# Editing a minibinder against a Brassiceae C2 domain-containing protein

The surface covered by this binder, on a C2 domain-containing protein from Brassiceae, combined strands bearing aromatic side chains, a short helix with acidic and nonpolar residues, neighboring loops and a pair of lysines. The binder was a helical miniprotein of 84 residues.

Target sequence: MDAEGKAEGKRVQEAASTELVVDIYQGFTIDERDLTQPSKDPGYYRVLVWIDGKDVHGTKVVKSFVGFHQFNERLVIDLHSFDYKYIYIELQRGACFKDPGTSNGTVVMGRAKIRLPPWNSCNKFAFKANLIGLNSDPCVVAKGYLNVSMYLHRYRA

Starting binder sequence: SEDDLTPEEKEEHRRLFRRLIRLLKRMVREEARALGRELTRREVVRILRDALVAVVSSSDNEIVGEAVVEKFKPTVRKLLERYS

Modelled complex:
């Protein structure tokens, strides 16, 4: 009785591990201060990605001029449940991002809330994610963007 | 990436970006005047930032010139309304 993968085929899905593969490519953000007193000094930027806040993944810090960012980095996030709907992305600017565990002087440039690929999909989804300002920005417009792609990767454990 | 650019290429990128900012700032002020709006400096900067993001995110290539910026006049007007 191989019919049901669904009812009892859960064993196959439970035996396989599922990862979300997120590639962060380019981005753009700009601060109001950069428009009033442009600096020739670079800014330092990092992207954080999470699903439930307990497992936060981050890119390396990149050095950027004029607000254009080149991350070009892959993040791999273990998926522990079928209940996930969204992934959250946050782009940060900081003076130098001391490690580990400190973010003094960090400014959140914007966030995105993106629907995960369908659980049964193996397709790669590429898009430009709009970064929205923090906390009740009365104008809901993009404050920047990130070029990203993502897909689900399954493998046997 | 910008780290792979020569000093001359980096300066050209900065020059073009500053020109884009000047063109957009002019448009923001012209559209505000056409709507009878008086803007504070902070409002100009905020609207300029959001307009700049819109232009950059829509332009996949090419040097952004006055003709391209002109296409964003409706966007600037919407921003002026939203920040009023």
């Amino acid at each position: 009785m191989d019919a049901e993968g669904k009812a009892e085929g859960k064993r196959v899905q439970e035996a396989a591990s599922t990862e979300l593969v997120v590639d962060i490519y380019q981005g753009f953000t700009i601060d109001e201060r950069d428009l009033t007193q442009p600096s020739k000094d670079p800014g330092y930027y990092r992207v954080l990605v999470w699903i439930d806040g307990k497992d936060v993944h981050g890119t390396k810090v990149v050095k950027s001029f004029v607000g254009f960012h080149q991350f070009n980095e892959r993040l791999v996030i273990d998926l522990h449940s079928f209940d996930y709907k969204y992934i959250y992305i946050e782009l940060q600017r900081g003076a130098c991002f001391k490690d580990p565990g400190t973010s003094n002087g960090t400014v959140v440039m914007g966030r995105a809330k993106i629907r995960l690929p369908p659980w049964n999909s193996c397709n790669k989804f590429a898009f430009k994610a709009n970064l929205i300002g923090l906390n009740s920005d009365p104008c809901v417009v993009a404050k920047g963007y990130l070029n990203v792609s993502m897909y689900l990767h399954r493998y046997r454990a | 990436s910008e780290d792979d650019l020569t000093p001359e290429e980096k300066e050209e990128h900065r020059r073009l970006f500053r020109r884009l900012i000047r063109l957009l700032k002019r448009m923001v002020r012209e559209e505000a005047r056409a709507l009878g709006r008086e803007l504070t400096r902070r409002e100009v900067v905020r609207i300029l930032r959001d307009a700049l993001v819109a232009v950059v995110s829509s332009s996949d290539n090419e040097i952004v010139g006055e003709a391209v910026v002109e296409k964003f006049k409706p966007t600037v007007r919407k921003l002026l309304e939203r920040y009023s």

Every complex described here was modeled, and every binding outcome was predicted rather than measured.

At the start, binder helix 1 lay against target residues including Phe28, Val66 and Phe68, while helix 2 reached from target Leu35 past Lys143 to Lys128. Each variant was made from the current lead, the best binder up to that point, and compared with it.

## Phe17Ala

Phe17Ala, in helix 1, sharply lowered predicted affinity. The phenylalanine had rested against target Phe28, Ile30, Val66 and Phe68, and with alanine the binder could not be placed reliably. A methyl group was probably too small to cover this hydrophobic patch.

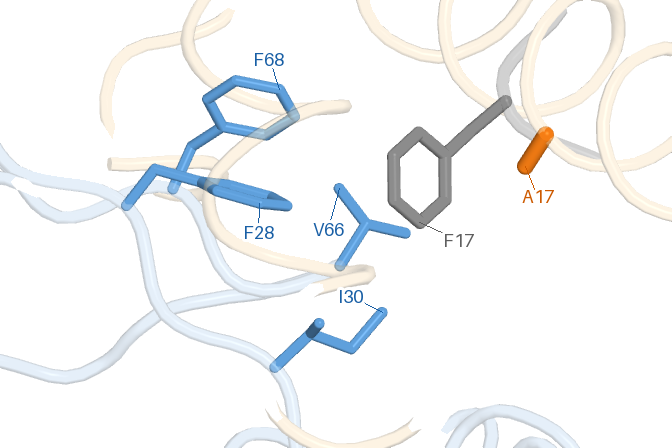
Phe17Ala overlaid on the earlier pose, with the old side chain gray, the new one orange, and target Phe28, Ile30, Val66 and Phe68 blue. The close-ups each come from a single predicted structure, whose polar contacts are dashed; a bond that most other predictions lack is treated as absent in the text.

## Asp50Ala

The computed effect of Asp50Ala, in helix 2, was strongly unfavorable. The aspartate had touched target Val141 and formed a salt bridge, a pairing of opposite charges, with Lys143. Alanine cannot supply that charge, which may explain why no dependable binding arrangement emerged.

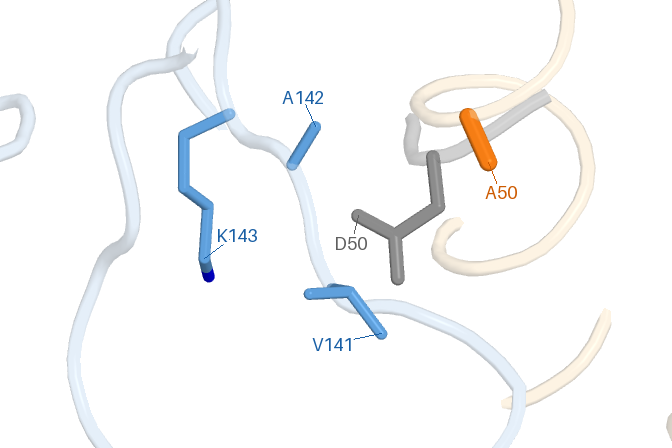
Asp50Ala beside target Val141, Ala142 and Lys143.

## Arg41Glu and Ser57Thr

Arg41Glu with Ser57Thr, both in helix 2, was predicted to leave the binder far less able to bind. Binder Arg41 had no consistent partner, whereas Ser57 had hydrogen-bonded through backbone to target Lys128 and touched Tyr145. The variant's placement was uncertain, and either the charge reversal or threonine's branching could have been responsible.

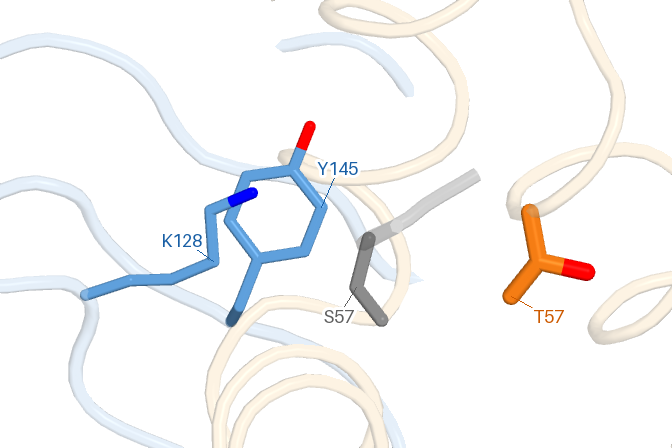
Ser57Thr overlaid on the earlier pose, near target Lys128 and Tyr145.

## Leu48Phe

With the current lead as the baseline, Leu48Phe in helix 2 greatly raised predicted affinity. Leucine had sat against target Leu35, which the larger ring only grazed, and the binder shifted. Binder Arg49 gained contact with target Asp31, and binder Glu62 met target Phe68 and hydrogen-bonded to Gln70. Meanwhile, binder Phe17 left target Phe28, Ile30 and Val66.

The benefit therefore seemed to come from reseating the binder, showing how an edit can act far from its own position. This variant became the current lead.

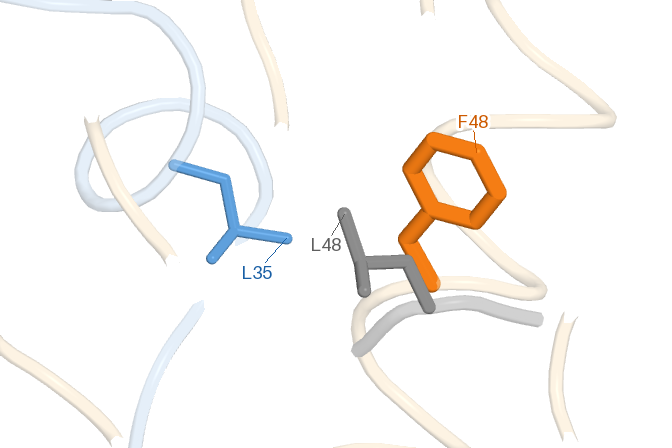
Leu48Phe beside target Leu35.

## Ser57Trp and Leu80Asn

In the variant combining Ser57Trp and Leu80Asn, the modeled interaction was greatly weakened. Binder Ser57 had engaged target Lys128 and Tyr145, while Leu80, in binder helix 3, had brushed target Thr36. No clear pose remained. Tryptophan may have crowded the interface, or asparagine may have destabilized its helix.

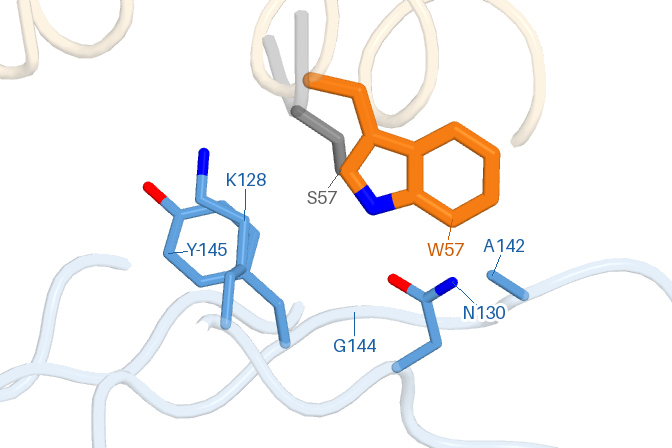
Ser57Trp overlaid on the earlier pose, near target Lys128, Gly144 and Tyr145.

## Asp50Gln and Glu62Gln

Much weaker binding was computed for Asp50Gln with Glu62Gln. Two binder acids became neutral amides: Asp50, which had paired with target Lys143, and Glu62 in helix 3, which had contacted target Phe68 and Gln70. The complex was poorly defined, and this variant alone could not show which edit mattered.

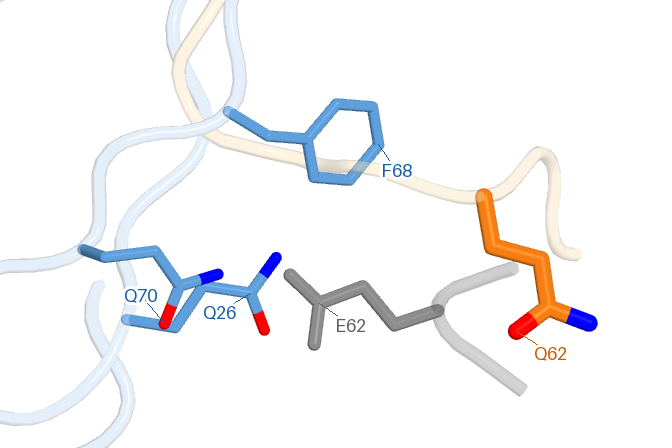
Glu62Gln overlaid on the earlier pose, near target Gln26, Phe68 and Gln70.

## Glu62Gln

Glu62Gln alone kept predicted affinity about the same. Glutamine still lay against target Phe68 but lost the hydrogen bond to Gln70, suggesting that neither this bond nor the negative charge contributed much. The edit was not carried forward.

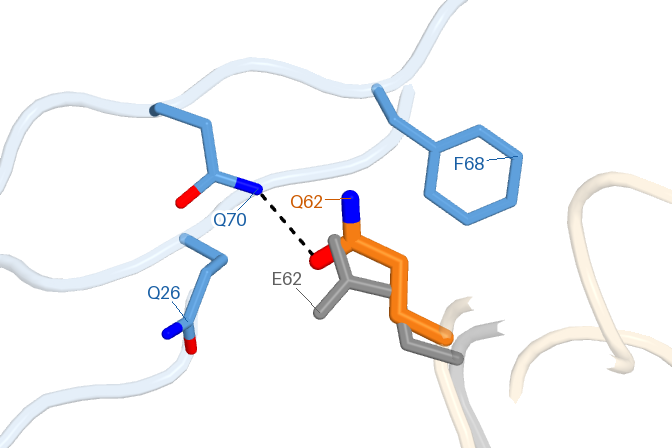
Glu62Gln beside target Gln26, Phe68 and Gln70.

## Asp50Gln

On its own, Asp50Gln had a strongly unfavorable predicted effect on binding. Aspartate had met target Val141 and Lys143, but the longer, neutral glutamine yielded no trustworthy pose. This edit was enough to account for the loss seen when it accompanied Glu62Gln.

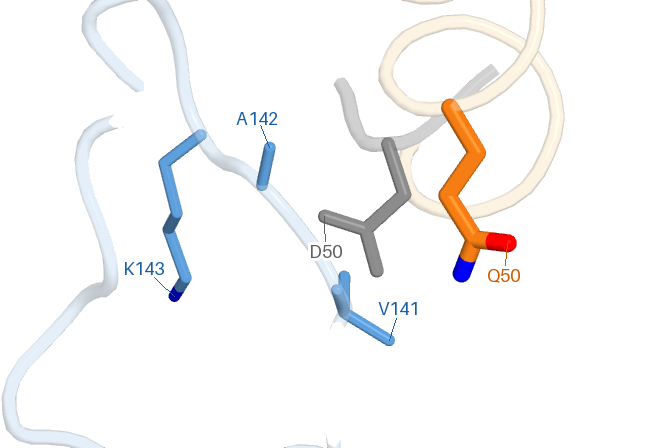
Asp50Gln beside target Val141, Ala142 and Lys143.

## Asp50Asn

Asp50Asn was expected to leave the binder much less able to bind. Asparagine lost the salt bridge to target Lys143 and only skimmed Val141 and Ala142. The binder moved, gaining helix 1 contacts while its Val45 left target Glu32 and Thr36. Because asparagine nearly matches aspartate in shape, this result pointed to charge as the important property.

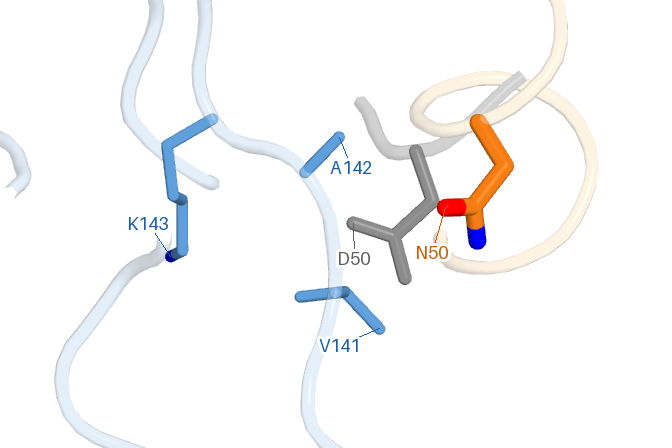
Asp50Asn beside target Val141, Ala142 and Lys143.

## Lys73Leu

Relative to the current lead, Lys73Leu in helix 3 lowered predicted affinity steeply. Lysine had made only glancing contact with target Ile30, Asp34, Leu35 and Phe65, yet the variant had no well-defined placement. Those light contacts did not explain so large a loss, although a positive charge near target Asp34 may have helped.

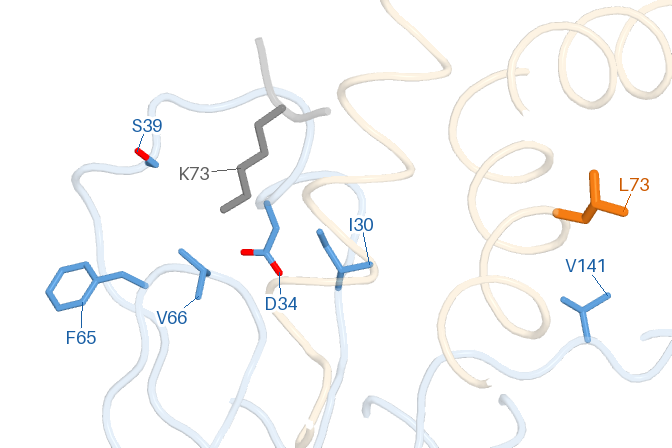
Lys73Leu overlaid on the earlier pose, near target Ile30, Asp34 and Phe65.

## Val56Tyr

In the Val56Tyr variant, the predicted interaction was severely weakened. This helix 2 valine had nestled against target Phe28 and Phe68, and tyrosine left the binder's position unresolved. Aromatic neighbors can welcome another ring, but here there was probably too little room.

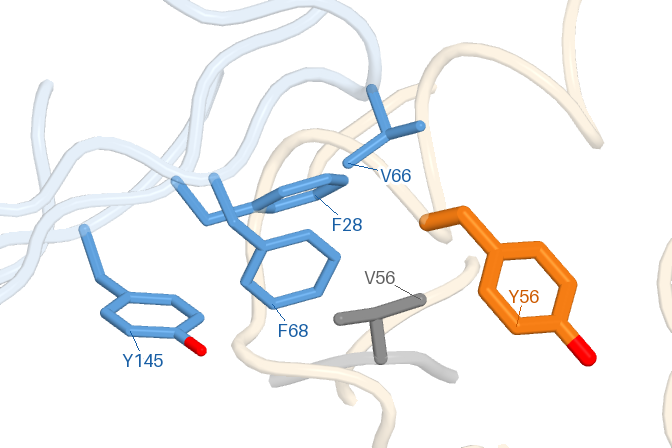
Val56Tyr overlaid on the earlier pose, near target Phe28, Val66, Phe68 and Tyr145.

## Leu79Met

For Leu79Met, in helix 3, computation gave far weaker binding. Neither side chain touched the target consistently, but the pose changed: binder Phe17 regained target Phe28 and Val66, while binder Val45 lost target Thr36 and binder Arg49 lost target Asp31. Altered packing within the binder was one possible cause.

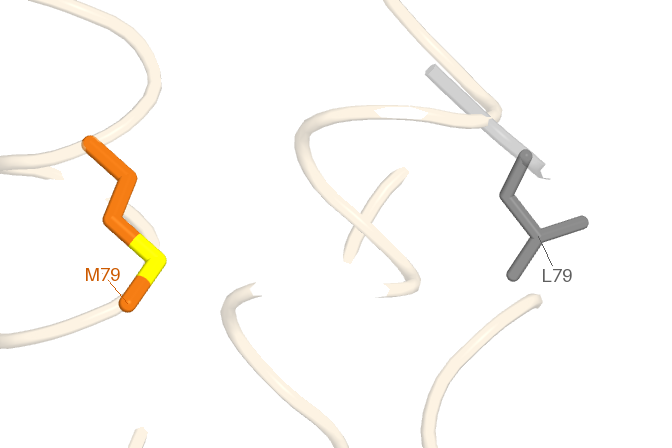
Leu79Met with the old binder overlaid on the new pose and no target residue close enough to draw.

## Arg49Lys and Asp50Gln

Together, Arg49Lys and Asp50Gln cut predicted affinity sharply. Arg49, in binder helix 2, had touched target Ile30, Asp31, Leu35 and Lys143, next to the salt bridge made by binder Asp50. No reliable complex emerged. Since Asp50Gln was already damaging alone, the pair revealed little about lysine.

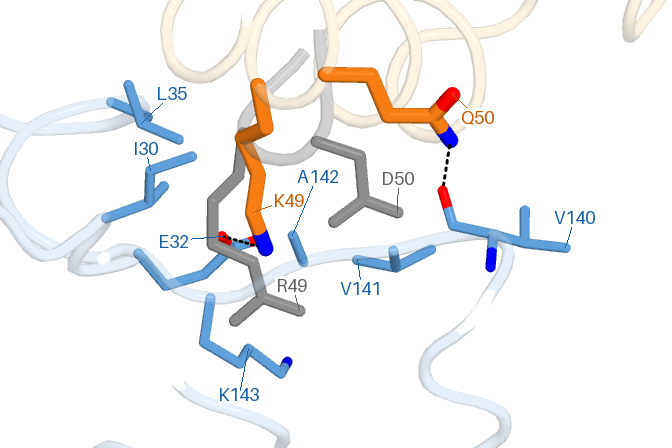
Arg49Lys and Asp50Gln near target Ile30, Leu35, Val141 and Lys143.

## Ser59Thr and Glu66Arg

The predicted effect of Ser59Thr with Glu66Arg was favorable. Before and after, binder loop position 59 lightly touched target Lys128, and position 66 in helix 3 leaned on target Phe68. Elsewhere, binder Asp60 recovered the salt bridge to target Lys128 seen in the starting design, while binder Val53 lost target Phe28.

The restored charge pair may have supplied the gain, though neither edit could be credited separately. Both joined Leu48Phe in the current lead.

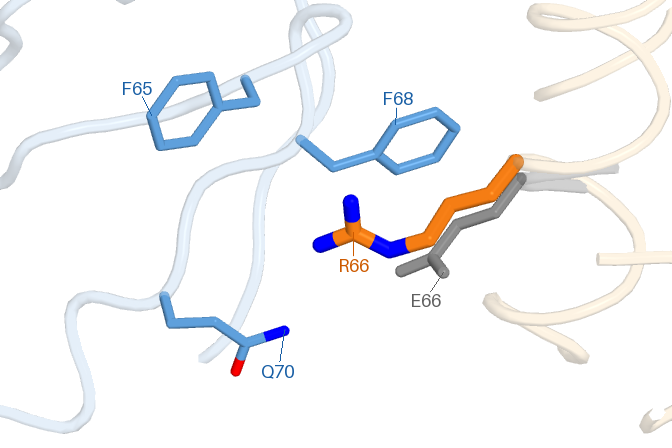
Glu66Arg beside target Phe65, Phe68 and Gln70.

## Arg49Phe and Ser57Trp

Arg49Phe with Ser57Trp left the binder far less able to bind in the prediction. Binder Arg49 had contacted target Ile30, Asp31 and Lys143, and binder Ser57 had met target Lys128 and Tyr145. With no convincing pose to inspect, poor fit of either rigid ring remained plausible.

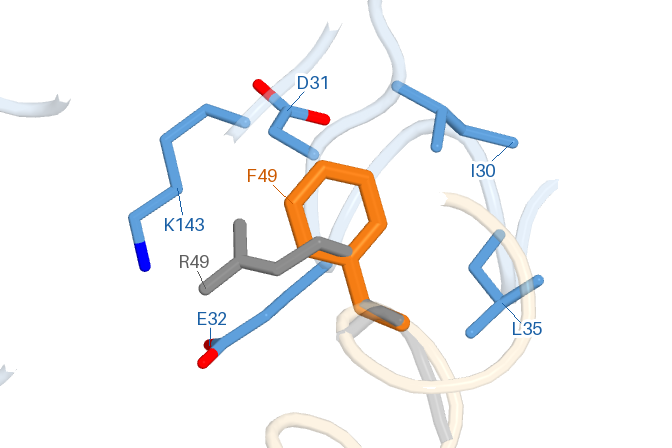
Arg49Phe overlaid on the earlier pose, near target Ile30, Asp31 and Lys143.

## Arg66Tyr

Against the current lead, Arg66Tyr greatly reduced computed affinity. Arginine had rested on target Phe68, as had glutamate before it, but the tyrosine variant could not be positioned with confidence. Since both charges had been accommodated, flexibility may have mattered more here than ring stacking.

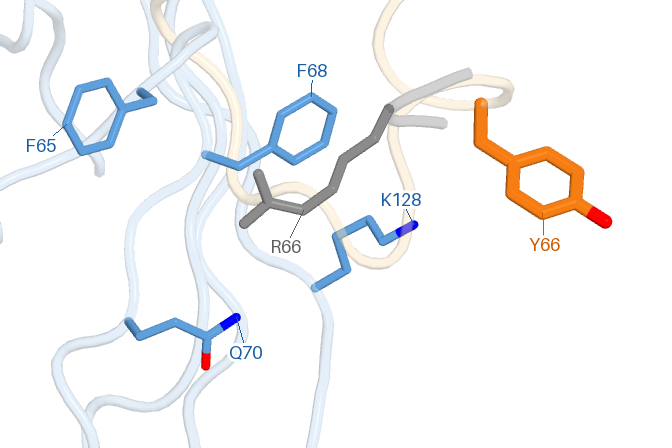
Arg66Tyr overlaid on the earlier pose, near target Phe65, Phe68 and Gln70.

## Arg46Leu and Arg49Phe

With Arg46Leu and Arg49Phe, both in helix 2, the modeled interaction was much weakened. Binder position 46 traded a salt bridge with target Glu32 for contact with Val141. Binder Phe49 kept arginine's partners, added target Glu32, Leu35 and Val141, and removed a positive charge close to Lys143. Elsewhere, binder Asp50 lost target Val141, among other rearrangements. The new packing apparently could not repay what was lost, though neither edit was tested alone.

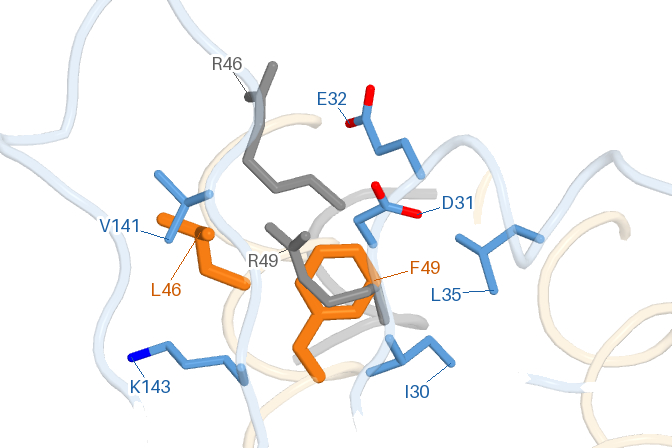
Arg46Leu and Arg49Phe near target Ile30, Glu32, Val141 and Lys143.

## Asp50Thr

Far weaker binding was computed for Asp50Thr. Aspartate's contacts with target Val141 and Lys143 gave way to an uncertain pose. Like alanine, glutamine and asparagine, threonine is uncharged, again implicating the missing salt bridge.

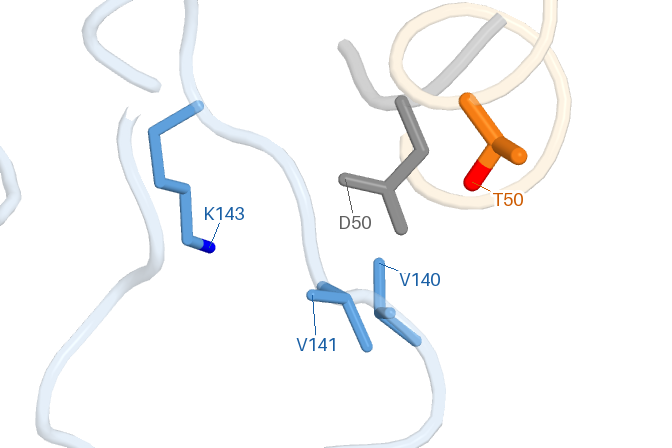
Asp50Thr beside target Val140, Val141 and Lys143.

## The resulting design

The best design carried Leu48Phe, Ser59Thr and Glu66Arg. It was predicted to bind far better than the starting binder, through a confidently modeled interface.

Final binder sequence: SEDDLTPEEKEEHRRLFRRLIRLLKRMVREEARALGRELTRREVVRIFRDALVAVVSSTDNEIVGRAVVEKFKPTVRKLLERYS

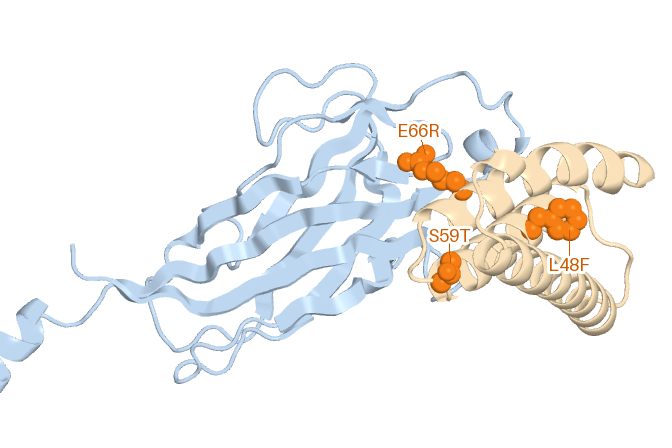
The whole final complex, with the target pale blue, the binder pale orange and side chains that differ from the start as orange spheres.

## What this target wants from a binder

The predictions favored a nonpolar center bordered by complementary charges, presented by binder helices 2 and 3 and the loop between them. Binder Leu52, Val56 and Val69 covered the target patch of Phe28, Ile30, Val66 and Phe68, while binder Phe72 and Val76 covered target Leu35. Around them, binder Arg46, Asp50 and Asp60 paired with target Glu32, Lys143 and Lys128, respectively, and binder Lys73 hydrogen-bonded to the target backbone at Asp34 and Gln37.

The clearest preference was for aspartate at binder position 50. The models also favored phenylalanine at 48, apparently for its effect on the pose, along with compact valine at 56, a flexible side chain at 66, lysine at 73 and leucine at 79. Position 62 accepted glutamate or glutamine. Binder Phe17 mattered in the starting design, although it lay outside the final set of contacts.

The predictions argued against neutralizing binder Asp50 or placing tyrosine at 56 or 66. They also leaned against enlarging binder Ser57 or making Arg46 and Arg49 hydrophobic, with less certainty because those edits came only in pairs.